# Editing a nanobody against a PqqD family protein

The target is a PqqD family protein from Treponema pedis, or possibly one domain of it.

Target sequence: MNLKEYVLFRFEEKLNETCLIFDLKNYKCYTVGKDEYIILKGIQDNQPMKYLASMLKHSYENYTQSEIEHKIKTFIDELVNLDLIEV

Starting nanobody: QVQLVESGGGLVQAGASLRLSCAASGSIDIDGAPMVGWYRQAPGKQRELVAAIFTVLGKTNYADSVKGRFTISRDRAKNMVYLQMNSLKPEDTAVYYCNFISPRRFSSEESWGQGTQVTVSS

A model of the two together, with the target as the first chain:
């Protein structure tokens, strides 16, 4: 899976640790959190689902690896719906 | 929701200058405004981007047809956006709209003004 070529994202510490996602094709912008930034960075670096879930474990200490992977998949499905990623 | 009001439009001769202003008001935190811009729509055409400031990206973008002639600027403290238009041409004739993005998790919420008419005679 790959982010669309017109998609950029930036982590903004000054905006309460939010991540902005820019769609440069349609001139749109979305906001997500630090965990989603970690997912986006991992997708950009071609990291596997298990690695992404392990990196999020401190944010989801009461969740299993499988439950964290499901949360990641749900986020990816949201990106597909917004036409920001190709799976 | 931000309220936006454009001003500064009018009828001018080709080669003239105009400065458009956009007043933004409301309870929105302007520091959370990652993108502001100007669009225009000529009769029978689709609305097109003229200029945008991507404050988070540190980038300013212009349509090719206005590069070197138009300058977008923003006063965040006053919630104001400006478009300086120099060397105006008849093809710049359009309704000009300012735009402000309020990003959400699953939607890119846009605020638009009513528009201001710019007419450039030859």
């Amino acid at each position: 899976m790959n982010l669309k070529e017109y998609v950029l994202f930036r982590f903004e510490e000054k905006l309460n640790e939010t991540c902005l996602i820019f769609d440069l094709k349609n001139y749109k912008c979305y906001t997500v959190g630090k965990d989603e930034y970690i997912i986006l960075k991992g997708i950009q670096d071609n990291q596997p689902m298990k690695y992404l879930a392990s990196m999020l474990k401190h944010s989801y200490e009461n969740y299993t690896q499988s439950e964290i992977e499901h949360k990641i998949k749900t986020f990816i499905d949201e990106l597909v719906n917004l036409d920001l990623i190709e799976v | 929701q931000v309220q936006l009001v454009e001003s500064g439009g009018g009828l001018v001769q080709a080669g003239a200058s105009l400065r458009l202003s956009c007043a933004a008001s409301g309870s929105i935190d302007i520091d959370g405004a990652p993108m502001v811009g100007w669009y225009r729509q000529a009769p029978g055409k689709q609305r097109e981007l003229v200029a945008a400031i991507f404050t988070v990206l540190g980038k300013t973008n212009y349509a090719d047809s206005v590069k070197g002639r138009f300058t977008i600027s923003r006063d965040r403290a006053k919630n104001m956006v400006y478009l300086q238009m120099n060397s105006l041409k008849p093809e710049d004739t359009a309704v000009y709209y300012c735009n402000f993005i309020s990003p959400r998790r699953f939607s890119s919420e846009e605020s638009w003004g009513q528009g201001t008419q710019v007419t450039v005679s030859s």

The site combines target strands, bearing L20, F22 and the stretch from Y27 to T31, with helices that supply the acidic E36 and E78. All three of the nanobody's binding loops (CDRs) meet the strands, and CDR3 also reaches the helices.

Numbering is sequential along each chain, rather than by an antibody scheme. Edited residues belong to the binder, and their contact partners to the target. Each variant is made from the best design so far, the parent. All structures and binding changes are computed, not measured.

## I101V/F106L

In CDR3, I101 grazes target Y27 and C29, while F106 rests against E78. For predicted binding, the pair is beneficial and is kept. V101 remains marginal, and L106 adds target L82. Leucine may fit the helix better, though neither edit is isolated.

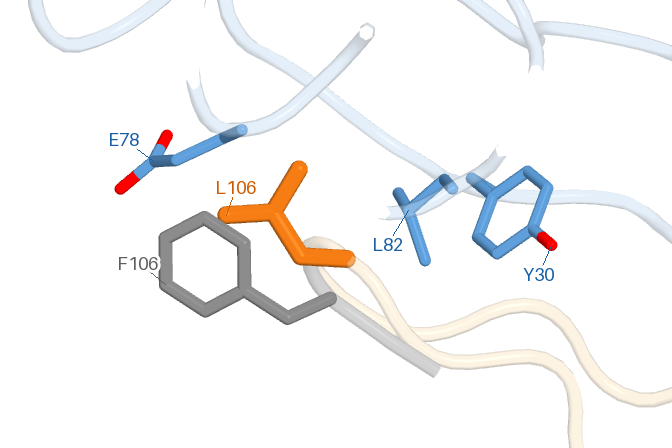
F106L, with the old side chain gray, the new orange, and target Y30, E78 and L82 blue. The close-ups each come from a single predicted structure, whose polar contacts are dashed; some don't hold up in repeat predictions, and the text doesn't count them.

## R104S/R105K

Both CDR3 arginines hydrogen-bond through their backbones to target T31, and R105 forms salt bridges with E36 and E78. The variant is predicted to bind far more weakly than the parent. No reliable pose emerges, so the cause is uncertain.

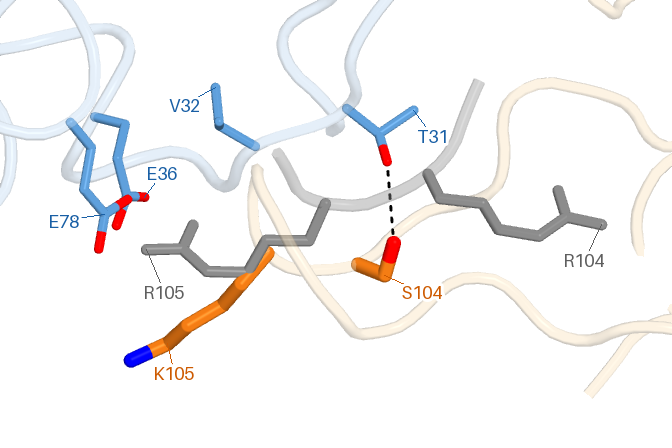
R104S/R105K near target T31, E36 and E78.

## V101F

V101 only brushes target Y27 and C29. The computed effect of phenylalanine is strongly detrimental. The binder cannot be placed reliably, perhaps because the base of CDR3 lacks room for a ring.

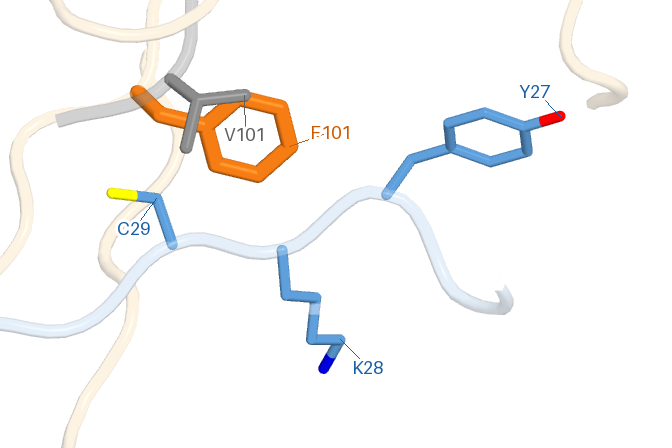
V101F beside target Y27, K28 and C29.

## F54I

In CDR2, F54 lies against target L24 and Y27. With isoleucine installed, the nanobody is expected to be a roughly equivalent binder, and the parent stays. I54 trades Y27 for F22, plausibly an even hydrophobic exchange.

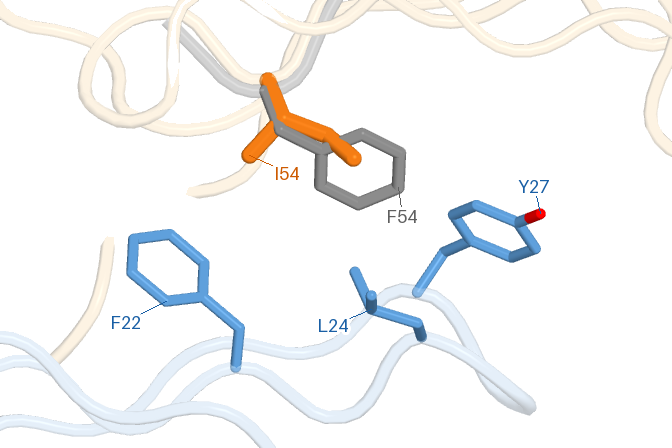
F54I with target F22, L24 and Y27.

## P103A

P103 in CDR3 contacts target L20, C29, Y30 and T31. For modelled binding, alanine is beneficial and is carried forward. A103 retains only C29 and Y30, so extra packing is not the explanation. Removing proline's ring may let the backbone settle along the target strand.

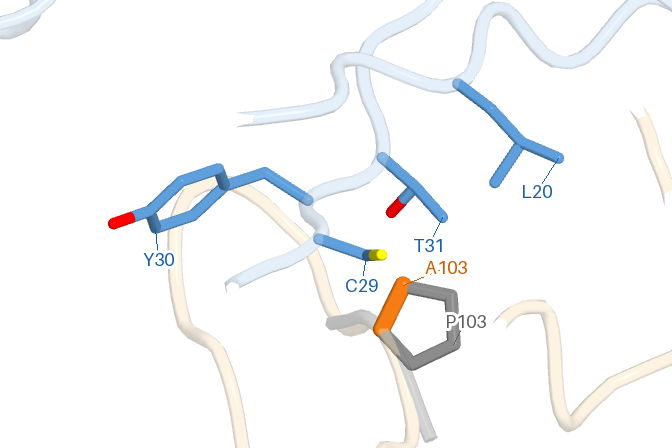
P103A with target L20, C29, Y30 and T31.

## L57F

L57 in CDR2 leans on target F22. Against the parent, the variant is predicted to bind much more weakly. It has no dependable pose, leaving no contacts to explain the loss.

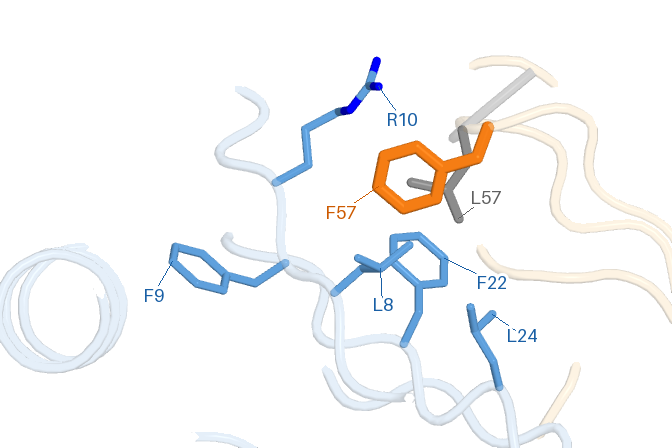
L57F near target L8, R10 and F22.

## V56G/A103P

V56 in CDR2 touches target E12, L20 and F22, and A103 touches C29 and Y30. The predicted effect is detrimental. G56 exchanges its packing for a backbone hydrogen bond to R10. P103 regains its earlier contacts, but binder L106 loses a backbone bond to T31 and contact with V32. Either edit could be responsible.

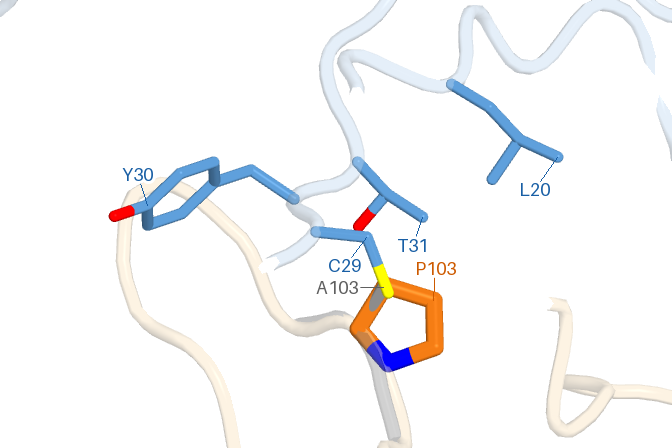
A103P beside target L20, C29, Y30 and T31.

## F54L/L106F

F54 meets target L24 and Y27, while L106 pairs with the T31 backbone and touches V32, E78 and L82. With these edits, the nanobody is expected to be a far inferior binder. L54 swaps Y27 for F22, and F106 gains F75 but loses T31 and V32. Since F54I made the same swap harmlessly, suspicion falls on disrupted backbone pairing, without proof.

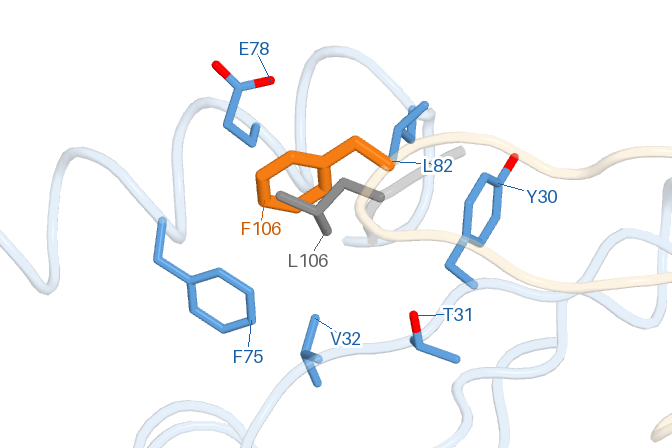
L106F among target T31, V32, F75, E78 and L82.

## S102G/R105E

In CDR3, S102 skims target C29, while R105 bonds to T31 and forms a salt bridge with E36. For predicted binding, the pair is very harmful, and no trustworthy pose results. Glutamate may be repelled by the acidic helices, and glycine may loosen the loop.

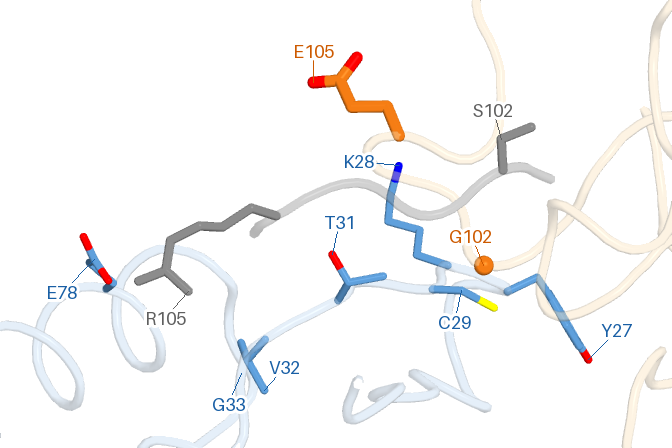
S102G/R105E laid onto the parent's pose, near target C29, T31 and E78.

## D31S/P34A

In CDR1, D31 has no lasting contact and P34 touches target C29. Variant and parent are predicted to bind about equally, so the parent stays. A34 still reaches C29, suggesting that a small side chain suffices here.

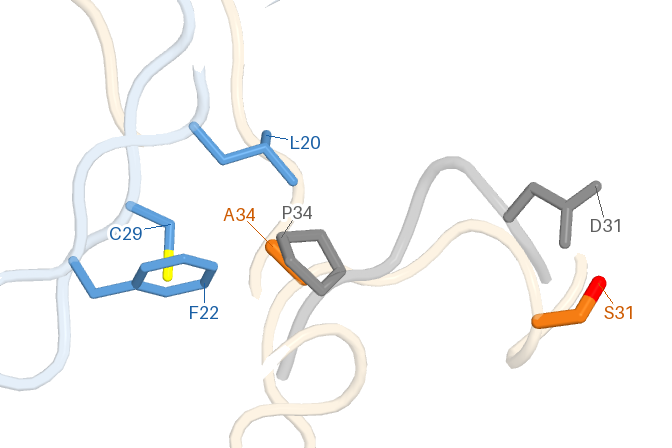
D31S/P34A with target L20, F22 and C29.

## I30D/M35I

Also in CDR1, I30 has no steady partner and M35 touches target Y27. The computed effect is favorable, and both edits are kept. D30 likewise lacks a partner, but I35 spans target F22, Y27, K28 and C29, and CDR2 gains packing too. Branched isoleucine plausibly fills this largely hydrophobic patch better, although D30 could contribute indirectly.

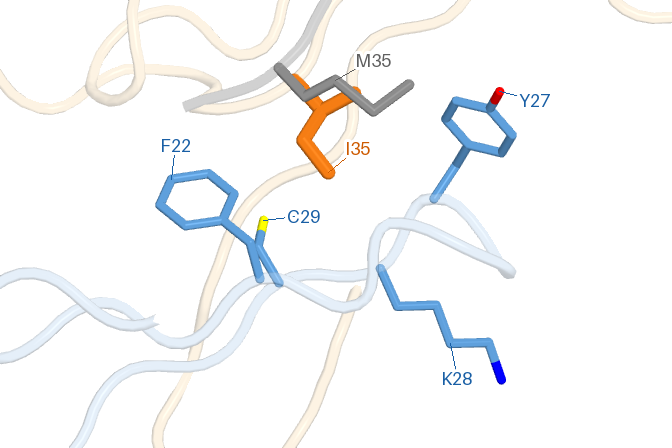
M35I against target F22, Y27, K28 and C29.

## V56I/L57Y

V56 now contacts target R10, L20 and F22, and L57 contacts L8, R10 and F22. With both edits installed, the model gives a roughly equivalent binder, which is not adopted. I56 exchanges F22 for E12, and Y57 keeps only L8. Despite L57F, then, a ring at 57 is tolerable in some settings.

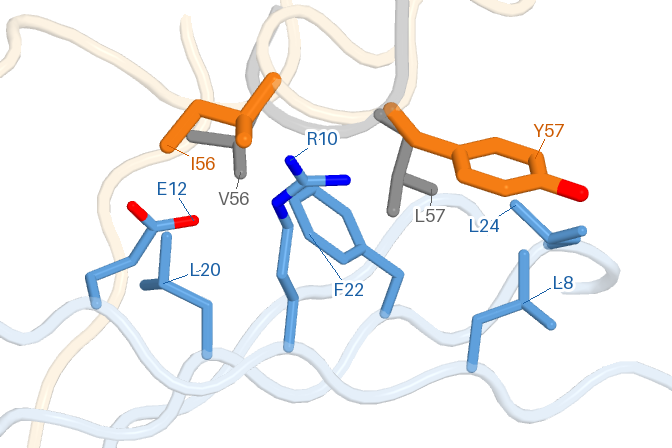
V56I/L57Y with target L8, R10, E12, L20 and F22.

## P34A/I35M

P34 touches target F22 and C29, and I35 covers those plus Y27 and K28. For predicted binding, the pair is harmful. A34 keeps only C29, and M35 only Y27. Because P34A was tolerated earlier, losing isoleucine's broad packing is the likelier cause.

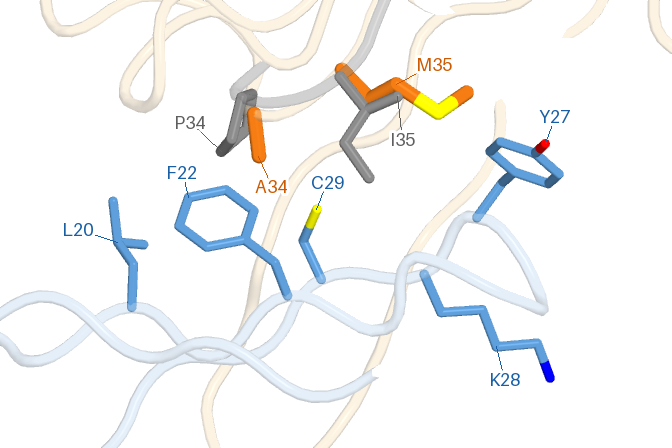
P34A/I35M near target F22, Y27, K28 and C29.

## V56Y/V101F

V56 sits against target R10, L20 and F22, and V101 against C29. The variant is computed to bind far more weakly than the parent. Y56 adds E12, L15 and a backbone bond to R10, while F101 shifts to Y27. V101F was very damaging alone, so it may account for this loss too.

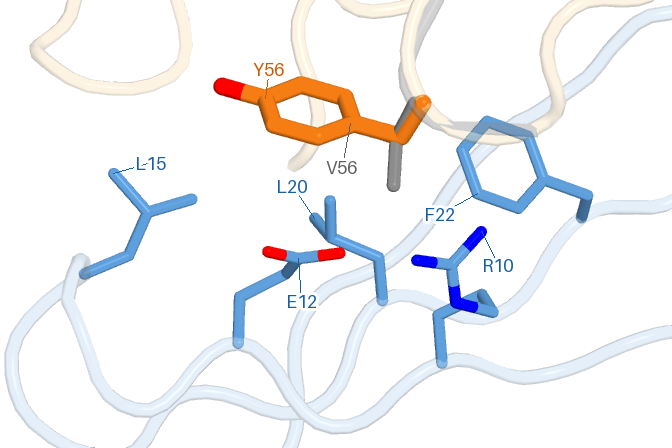
V56Y among target R10, E12, L15, L20 and F22.

## R105Y/S108W

R105 has its backbone bond to target T31 and its salt bridge with E36. S108, also in CDR3, touches K28 and Y30 and hydrogen-bonds to the C29 backbone. The predicted effect is favorable, and both edits pass into the parent.

Y105 keeps T31, hydrogen-bonds to E36 and adds packing against V32. W108 retains K28 and Y30 but loses the C29 bond. Tyrosine may suit this spot by offering a ring to the valine and a hydroxyl to the glutamate.

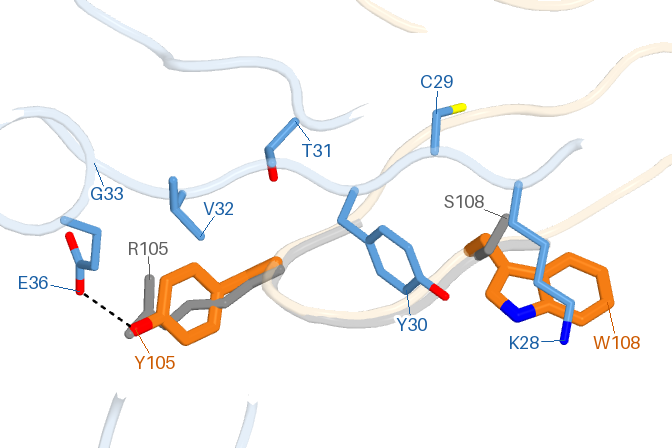
R105Y/S108W with target K28, Y30, V32 and E36.

## W108S

W108 lies on target K28 and Y30. With serine restored, the nanobody is expected to bind about as well, and W108 stays. S108 keeps both contacts and recovers the C29 bond. This reversal isolates R105Y as the apparent source of the preceding gain.

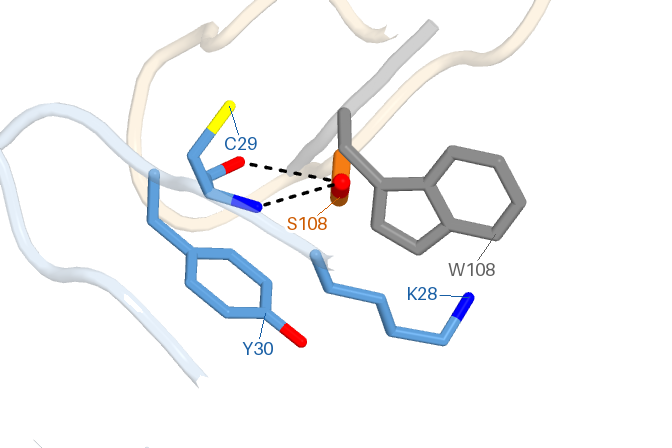
W108S beside target K28, C29 and Y30.

## K59R/T60L

In CDR2, K59 touches target L24, while T60 has no steady partner. For modelled binding, the pair is severely harmful. R59 forms a salt bridge with target D35, and binder V56 loses L20 and F22. This suggests a shifted pose in which a new charge pair cannot repay lost hydrophobic packing.

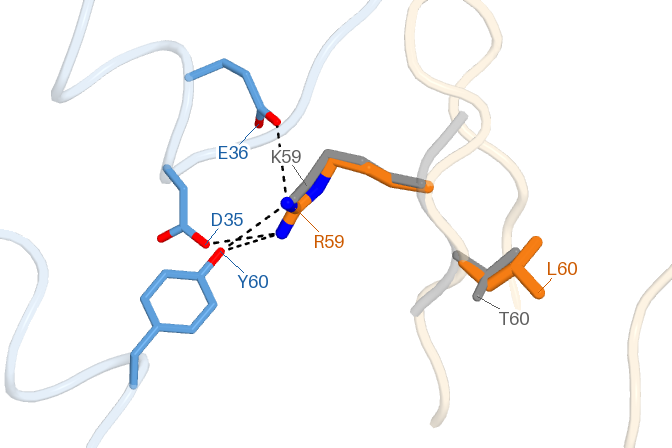
K59R/T60L, with the parent laid onto the new pose, near target D35, E36 and Y60.

## S107M/W108H

In CDR3, S107 lightly touches target C29 and Y30, and W108 rests on K28 and Y30. The predicted effect is strongly detrimental, with no reliable pose. Position 108 accepts both serine and tryptophan, which casts suspicion on methionine at 107, but histidine cannot be excluded.

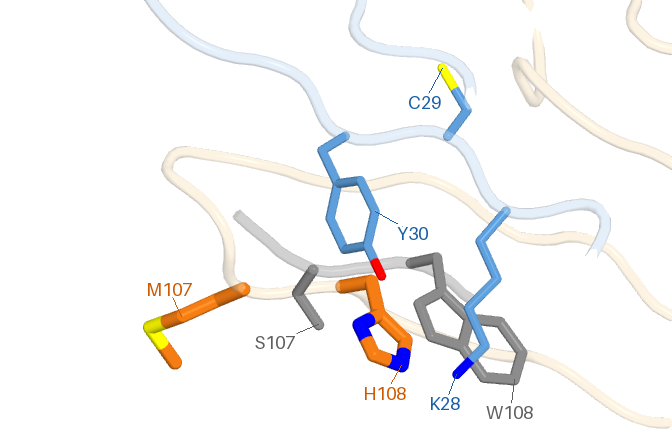
S107M/W108H near target K28, C29 and Y30.

## What this target wants

The best design carries I30D/M35I/I101V/P103A/R105Y/F106L/S108W. Its modelled interface is confident, and it is predicted to bind far better than the start.

Final sequence: QVQLVESGGGLVQAGASLRLSCAASGSIDDDGAPIVGWYRQAPGKQRELVAAIFTVLGKTNYADSVKGRFTISRDRAKNMVYLQMNSLKPEDTAVYYCNFVSARYLSWEESWGQGTQVTVSS

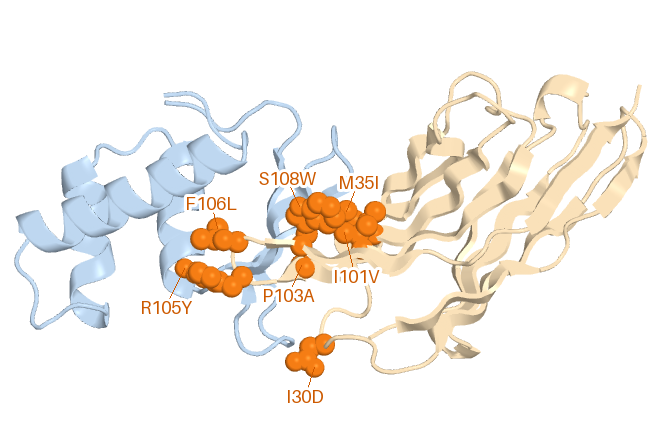
The final complex, with the target pale blue, the binder pale orange and changed side chains as orange spheres.

The predictions favor a CDR3 whose backbone at 104 to 106 hydrogen-bonds to target T31. They prefer alanine to proline at 103, tyrosine at 105 to meet target V32 and E36, and probably leucine at 106. Position 108 can be serine or tryptophan.

Across the target's strands, they favor hydrophobic packing: probably isoleucine at binder position 35, phenylalanine or isoleucine at 54, and a branched aliphatic residue at 56.

They argue against phenylalanine at 101 or as a lone edit at 57. R104S/R105K, S102G/R105E, K59R/T60L and S107M/W108H are also strongly disfavored, although the evidence applies to each pair and not to its separate edits.